The target was a bacterial excisionase, possibly a single domain of the full protein. The site lay mostly near its C-terminus, where helices, strands and loops presented hydrophobic side chains bordered by arginines.

Target sequence: MHRYLTTKEVADLLRLKERKVYDLAASGGIPCTRATGKLLFPRDGVDAWLSNNTDAGALGAAGQRPNVFLGSHDPLLDWALLESRCGIATFFDGSSDGLERFCSRQGIAAGIHLIDAATGDWNVPIVNARLGLASCILVEWAWRRRGLIVAKGQAEKFATIGDLKGHRVVPRQPEAGSQILLEHVMAENGLSDTDVQFIPAARSETDAAVAVLEGKADAAFGLEALAAKYRLDFVPICNERYDLLVDRRAWFEPPMQKLLAFCRSSTFTECAADYAGYDVSGFGRVHFNGLSA

Starting 81-residue minibinder: GEEKEKLRDKLQDRLMDIYQEMSQIPTVLLTYDPEENIYILFNGDKGVELKVYDDDDEEDLEEKADEFYDESLELVEESLQ

Folding the sequences together gives this model.
């Protein structure tokens, strides 16, 4: 089985004329190399390119990505999307879900905070592995303080992750970046899934905090900003970087530009300052820029 | 038309490369005003602008992108002082 395809093989695979495949390669639209002196197409790159150009939920002419913001819920971003009136719909079902849907062209952007256990780096390793040949950009949104959200007066009982043992914990869905991080931190502290009583999962950062507020759980692994908002106690565990993964063409389109213009406003800056444990000073920093034409 | 879309895409790719370079130390944000057809690299106080006119050709846009790079570099260097 070949790892690389010729122009003819790609043309047959895509049901295109060879001239069109050559034009796609020349324009930078499909992954290719000339390292051997001939034009070759890595099979995994072609498959990824096909996935990125196959939109099962396509709504526009020419196969445009739908105006959907995917990924992990972030309360500041969620607020900004609403207040900017940018018209981007939201489907926040976790960082891994958002990345997969972005790769399948089911949205124009995804908010993600995916730790790479081997390097300790945020987002870039998996984005480079999945989208290294794609036209996308990864831009810092915020660093967020994450830890244990507990009922007011209960912080003394929960000094470390290990203190979750035997307690009711509200998890997030497996695709959530926060759940991935929780499992990573639990493993580092020798705590297994059976050591805690997981209640039914919350599907947003807000819902996890509310589960503690309503007494349905003893703890949530959540954001300091939400503990502060609901006047709950907070035990800090780590800081995490939340980035916006964005299609490069979509970056310049009116929905994204309306969001970005709002995020430049004093209204946004003043509101962001009220989010405890958020550091937005790096907003706008580019952490990954995919292949250009 | 199709030629104009290719020139726009090429410009946007170049501007993203510039944005990436300029954003590594000071915080900047690349924005675009479609009504005025103006690209802006903004540092929170000042902005470097690139305005596109309907009759700009490829050479015009390349020159404008080169000027945008030089001005953006100056903006970033001033921000570090």
């Amino acid at each position: 089985m070949h790892r690389y395809l010729t122009t003819k093989e790609v043309a047959d695979l895509l049901r295109l004329k060879e001239r069109k495949v050559y034009d796609l390669a020349a324009s930078g639209g499909i992954p290719c190399t000339r390292a051997t002196g001939k034009l070759l197409f890595p099979r995994d790159g072609v498959d990824a390119w096909l996935s990125n150009n196959t939109d099962a939920g396509a709504l526009g002419a020419a196969g445009q990505r739908p105006n959907v913001f995917l990924g992990s819920h972030d309360p500041l971003l969620d607020w900004a999307l609403l207040e900017s009136r940018c018209g981007i719909a939201t489907f926040f079902d976790g960082s891994s879900d958002g990345l997969e849907r972005f790769c399948s062209r089911q949205g124009i952007a995804a908010g993600i905070h995916l730790i790479d256990a081997a390097t300790g780096d945020w987002n870039v390793p998996i984005v480079n592995a999945r989208l290294g040949l794609a036209s996308c950009i990864l831009v810092e949104w915020a660093w967020r303080r994450r830890g244990l959200i507990v009922a007011k007066g209960q912080a003394e009982k929960f000094a470390t992750i290990g203190d979750l043992k035997g307690h009711r914990v509200v998890p997030r869905q497996p695709e959530a970046g926060s759940q991935i991080l929780l499992e990573h931190v639990m493993a580092e502290n020798g705590l297994s899934d059976t050591d805690v009583q997981f209640i039914p999962a919350a599907r947003s950062e807000t819902d996890a905090a509310v589960a503690v507020l309503e007494g349905k759980a003893d703890a949530a692994f959540g954001l300091e900003a939400l503990a502060a908002k609901y006047r709950l106690d907070f035990v800090p565990i780590c800081n995490e970087r939340y980035d916006l993964l964005v299609d490069r063409r979509a970056w310049f389109e009116p929905p994204m530009q309306k969001l970005l213009a709002f995020c430049r406003s004093s209204t946004f800056t003043e509101c962001a300052a009220d989010y405890a444990g958020y550091d937005v000073s790096g907003f706008g920093r580019v952490h990954f820029n995919g292949l250009s034409a | 038309g199709e030629e104009k879309e290719k020139l726009r895409d090429k410009l946007q790719d170049r501007l993203m490369d510039i944005y990436q370079e300029m954003s590594q130390i000071p915080t900047v944000l690349l924005t675009y005003d479609p009504e005025e057809n103006i690209y802006i690299l903004f540092n929170g106080d000042k902005g470097v602008e690139l305005k596109v006119y309907d009759d700009d050709d490829e050479e015009d846009l390349e020159e404008k992108a080169d000027e945008f790079y030089d001005e953006s570099l100056e903006l970033v260097e001033e921000s570090l002082q």

The binder's first helix ran along target residues I137, R248, R249, W251, F252 and the stretch from G284 to N289. A loop and two strands continued the interface toward the target's Q257, L260 and R264. Below, positions up to 81 belong to the binder and higher ones to the target.

All structures and effects reported here were computed, not measured. Each trial was compared with the reference, the best design up to that point.

## Trial 1

For D9F/F42N, the predicted consequence was that binding held about level. In the helix, F9 still rested against target R249 but gave up the aspartate's salt bridge and backbone hydrogen bond. On the second strand, N42 exchanged the phenylalanine's packing against R264 for a backbone hydrogen bond. The replacements may have been individually neutral or may have offset each other, and neither was kept.

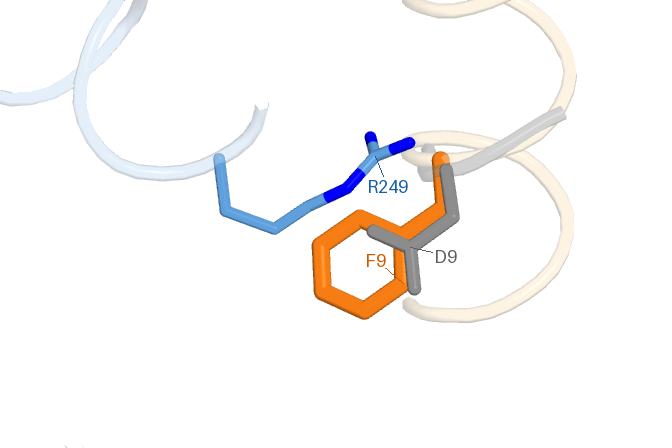
D9F beside target R249, with the old side chain gray, the new one orange and target residues blue. Throughout, dashed lines are the polar contacts of just the one model drawn; a bond that most other predictions lack is treated as absent in the text.

## Trial 2

Y32W/Y39R was expected to weaken binding greatly. Both strand tyrosines had lain against target F252, and Y32 had also met Q257 through packing and a backbone hydrogen bond. Neither new residue held a steady contact, and the binder adopted a different pose. Enlarging one ring while turning the other into a charged chain plausibly disrupted the cover over F252.

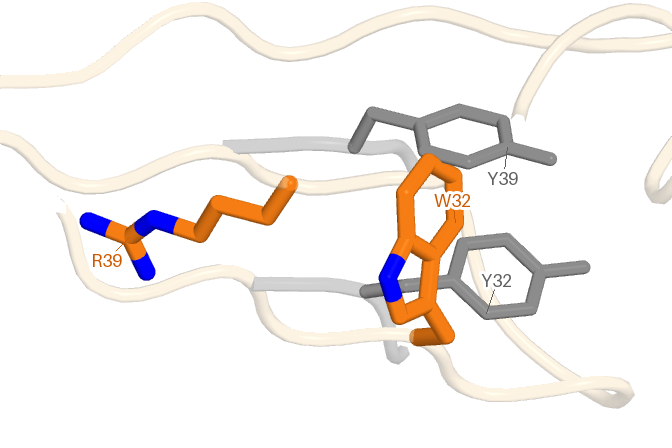
Y32W/Y39R, with the old binder laid onto the new pose and no target residue close enough to draw.

## Trial 3

Against the reference, the D9L/Q12D variant was predicted to bind more weakly. L9 kept only packing against target R249, while D12 remained against F252. Burying a carboxylate beside an aromatic face may have been costly, although the pair did not separate this from the change at position 9. A new salt bridge from binder D17 to R248 did not make up the difference.

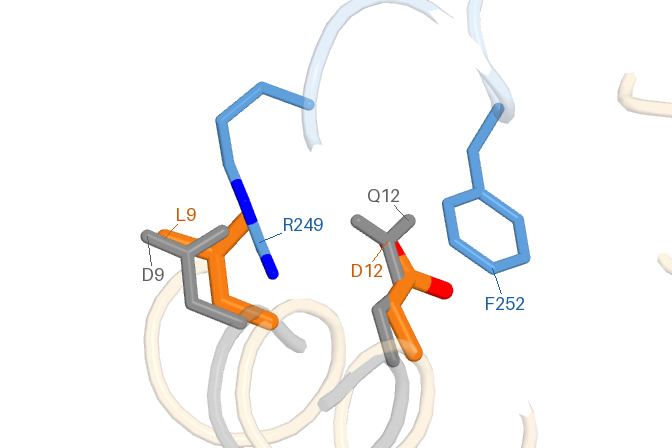
D9L/Q12D with target R249 and F252.

## Trial 4

With D9F/M16F/T27V, modelled binding stayed about the same. F9 again leaned on target R249, and F16 occupied the methionine's pocket among I137, R248, W251 and F252. In the loop, valine lacked the threonine hydroxyl and lost the hydrogen bond to the S281 backbone, along with the F283 contact. Binder S23 gained contact with V286, but Q20 and Q24 lost hydrogen bonds to N289 and V286, respectively. The reference was unchanged.

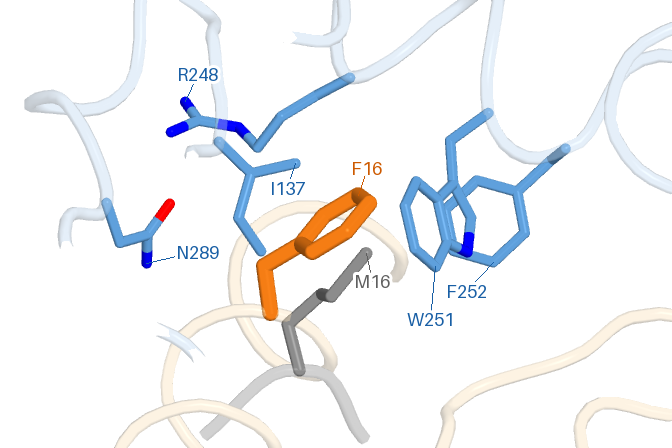
M16F among target I137, R248, W251, F252 and N289.

## Trial 5

V28Y/L30N was expected to weaken binding severely. Loop residue V28 had only grazed target F283 and G284, whereas L30 had lain against F252 and made a backbone hydrogen bond to W251. The variant could not be placed reliably, so its contacts were unknown. A polar amide on this hydrophobic surface, or crowding from the tyrosine, could have been responsible.

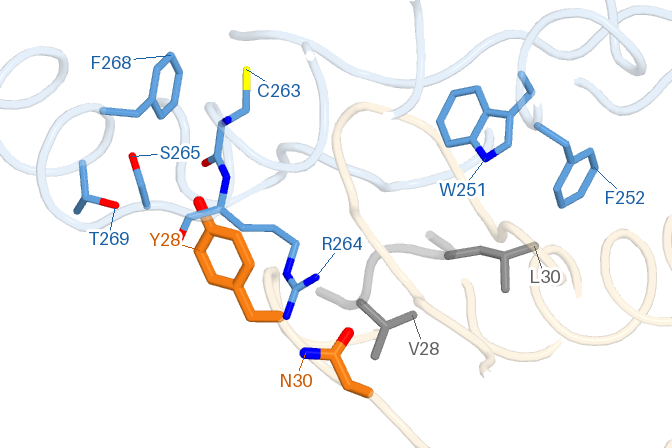
V28Y/L30N laid onto the earlier design's pose, near target residues including W251, F252, R264 and F268.

## Trial 6

Next to the reference, T27V/V28W/Y39K was predicted to bind far more weakly. V27 and K39 had no lasting target contacts, W28 merely brushed R264, and the pose shifted. Binder D9 and D13 lost interactions with R249 as D13 engaged N289. Both large losses involving Y39 had replaced its ring with a positive charge, and both involving V28 had added bulk, but neither position was tested alone.

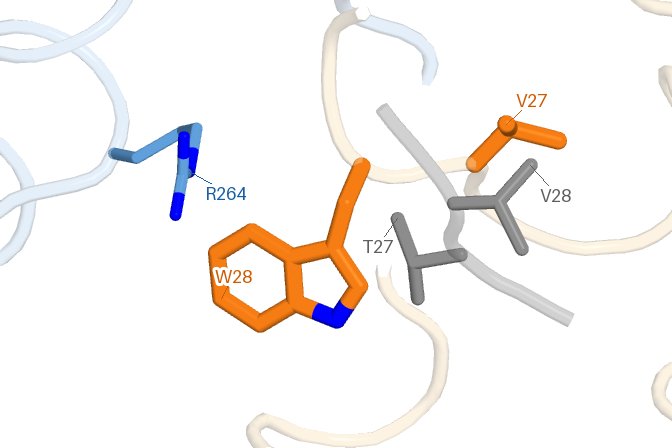
T27V/V28W near target R264, with the old binder laid onto the new pose.

## Trial 7

For D9M/I25V/Y32W, the computed result was weaker binding. M9 retained only packing against target R249, and V25 lost the backbone hydrogen bond to R285. W32 kept the F252 contact and the backbone bond to Q257 but no longer nestled against Q257. Tryptophan could therefore be accommodated here, though perhaps less snugly than tyrosine. New contacts from binder D17 to R248 and S23 to V286 did not compensate.

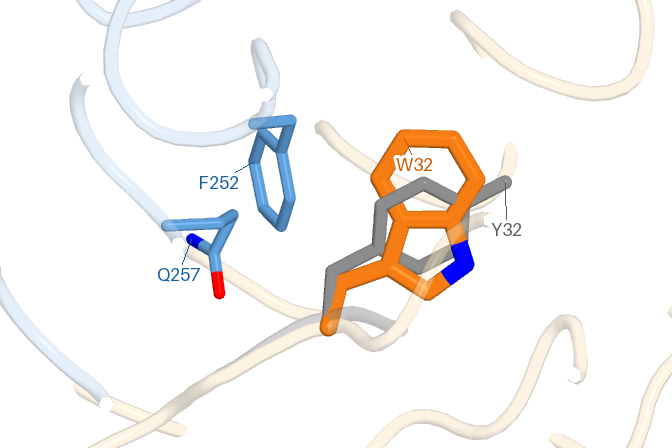
Y32W with target F252 and Q257.

## Trial 8

Q12L/S23H was expected to weaken binding. L12 stayed against target F252. Near the helix end, H23 lay against G284 and R285 and hydrogen-bonded to the R285 backbone, dropping serine's bond to V286. Binder Q24 and I25 also lost hydrogen bonds and Y19 lost packing with G284, although G44 gained a bond to R264. The larger histidine may have disturbed this close approach to the target's loop.

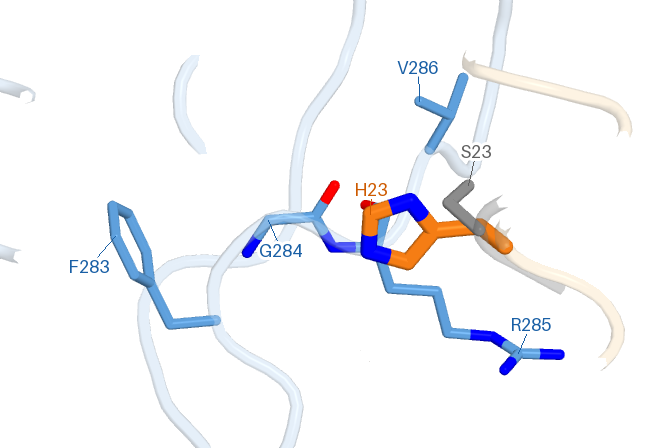
S23H beside target F283, G284, R285 and V286.

## Trial 9

Compared with the reference, Y19W/Y32H came out weaker in predicted binding. W19 preserved the tyrosine's contacts with target I137, W251, G284 and V286 and reached V139 as well. H32 stayed with Q257 but lost F252. Uncovering that aromatic surface was a plausible cost, though strain from the larger W19 could not be excluded.

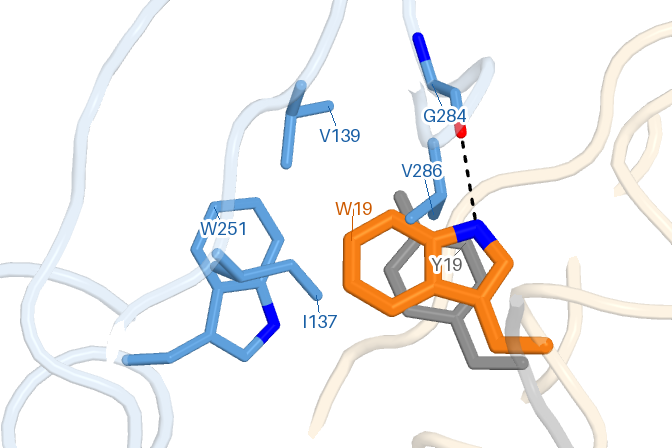
Y19W among target I137, V139, W251, G284 and V286.

## Trial 10

With D9F/M16F, predicted binding improved. F9 lay against target R249 without the former salt bridge, and F16 met the same I137, R248, W251 and F252 as methionine had. A rigid ring may have filled that aromatic pocket better, but the gain belonged to the pair. Binder G44 acquired a backbone hydrogen bond to R264, while I25 lost its bond to R285. Comparison with trial 4 suggested that T27V had cancelled the benefit there. This variant became the reference.

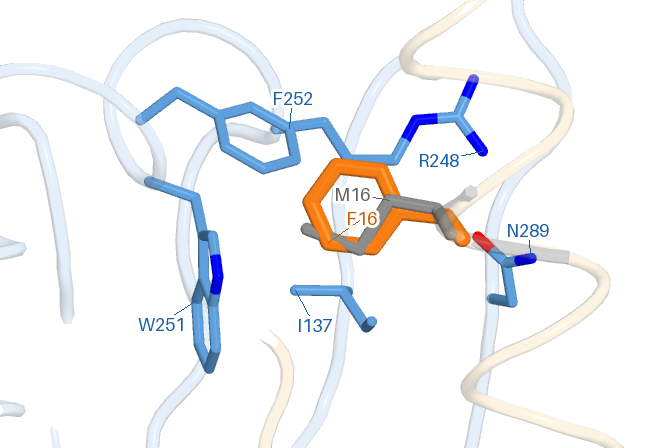
M16F within the site formed by target I137, R248, W251, F252 and N289.

## Trial 11

T27V/F42N was expected to weaken binding. In the new reference, T27 only rested against target G282, and valine did likewise. N42, however, scarcely reached R264, against which the phenylalanine had lain. Binder G44 lost its bond to R264 and Q24 its bond to V286, while I25 regained one to R285. A looser hold on R264 may have contributed.

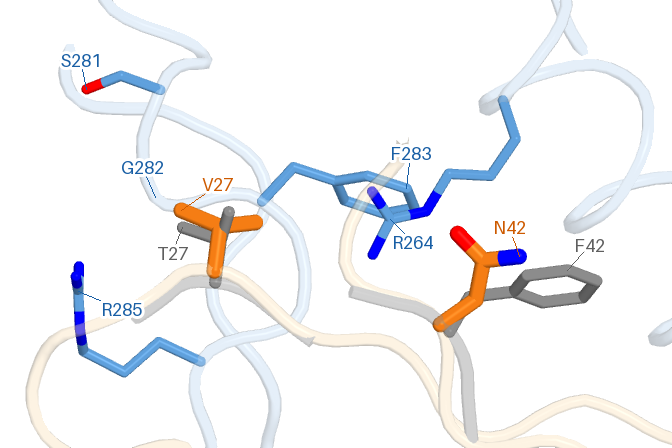
T27V/F42N with target R264, S281, G282, F283 and R285.

## Trial 12

Set against the reference, P26N/T27V/I40T was predicted to bind more tightly. Loop position 26 and strand position 40 had no steady target contact before or after, and V27 traded the G282 contact for glancing ones with S281 and F283. Binder Q24 gained a hydrogen bond to R285. Direct contacts explained little, although removing proline might have let the helix end settle differently. T27V thus appeared to depend on its context. All three replacements were carried into the new reference.

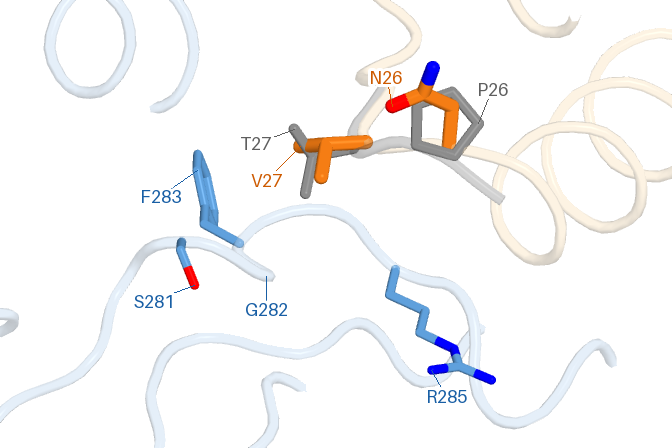
P26N/T27V near target S281, G282, F283 and R285.

## Trial 13

For S23D/G44D, modelled binding worsened. D23 kept serine's contacts with target R285 and V286, and loop residue D44 replaced a backbone hydrogen bond to R264 with a salt bridge. Binder V27 gained contact with R285, but Q24 lost its bonds to R285 and V286, and L29 lost L260. Adding acids beside the arginines apparently did not repay the disturbance to neighbouring residues.

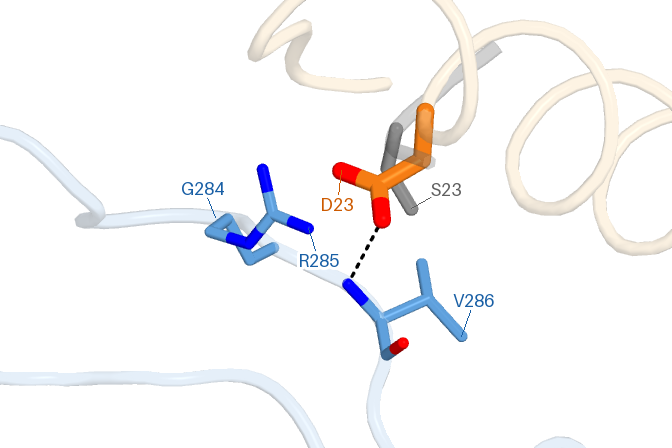
S23D beside target G284, R285 and V286.

## Trial 14

F9Q/L29Q was expected to weaken binding. Q9 made only a faint contact with target R249. On the first strand, Q29 kept R264 and F283 but lost W251 and L260, suggesting that an amide suited this hydrophobic hollow poorly. Binder D17 and S23 gained hydrogen bonds, while Q24 lost its bond to R285 and G44 its bond to R264.

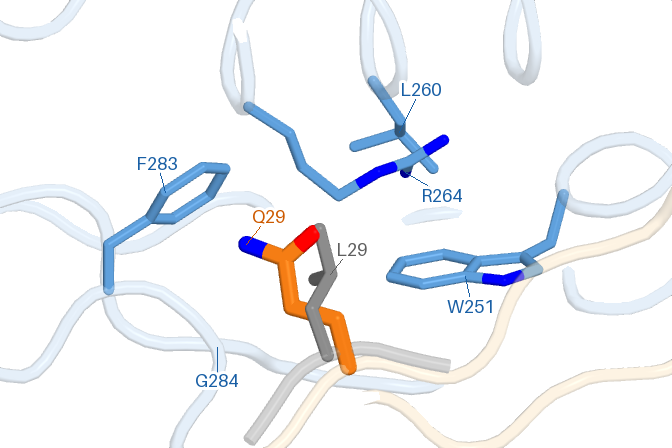
L29Q among target W251, L260, R264, F283 and G284.

## Trial 15

The L29M/L30M/F42V variant and the reference were predicted to bind about equally. Both methionines reproduced the leucines' contacts, including the backbone bond from position 30 to target W251, and V42 still touched R264. Binder D13 gained a hydrogen bond to S292 as Q20 lost one to N289. These strand positions seemed to tolerate other hydrophobic shapes, and the reference was retained.

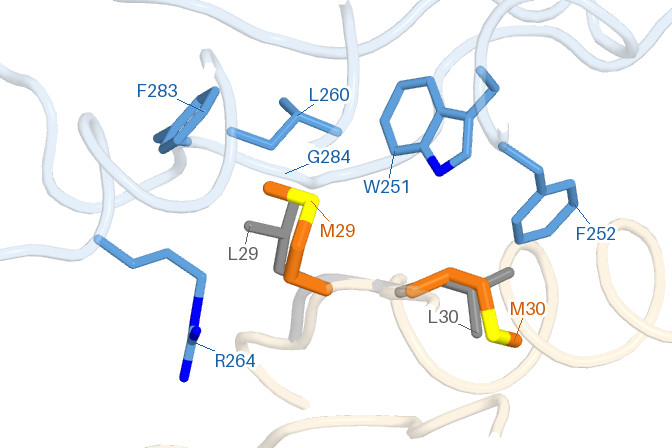
L29M/L30M with target W251, F252, L260, R264, F283 and G284.

## The final design

The best design came from trial 12 and carried D9F/M16F/P26N/T27V/I40T. Its interface was modelled with confidence, and its predicted binding was far better than that of the start.

Final sequence: GEEKEKLRFKLQDRLFDIYQEMSQINVVLLTYDPEENIYTLFNGDKGVELKVYDDDDEEDLEEKADEFYDESLELVEESLQ

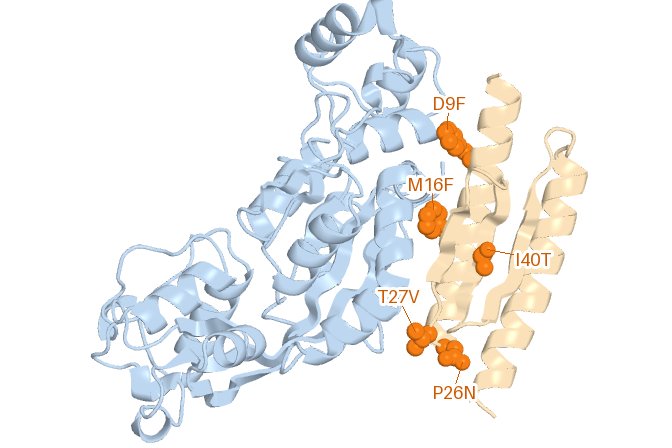
The final complex, with the target pale blue, the binder pale orange and side chains that differ from the start as orange spheres.

## What the predictions favored

The predictions favored hydrophobic cover over the target's W251 and F252. On the binder helix, this meant F16 in the central pocket, paired with F9 against R249, and Y19 against I137, W251 and V286. On the strands, it meant leucine or methionine at 29 and 30, tyrosines at 32 and 39, and preferably a nonpolar residue at 42 beside R264.

Polar residues secured the edges. Binder D13 paired with target R248 and R249, D17 and Q20 bonded to N289, and a small S23 together with Q24 held the R285–V286 loop. G44 supplied a backbone bond to R264.

The predictions disfavored variants with polar amides at 29 or 30, positive charge at 39, bulky rings at 28, other rings at 32, or larger or acidic residues at 23. Because every trial combined replacements, these preferences remained inferences. An added salt bridge or contact was not enough for a predicted gain when the existing packing and hydrogen bonds suffered.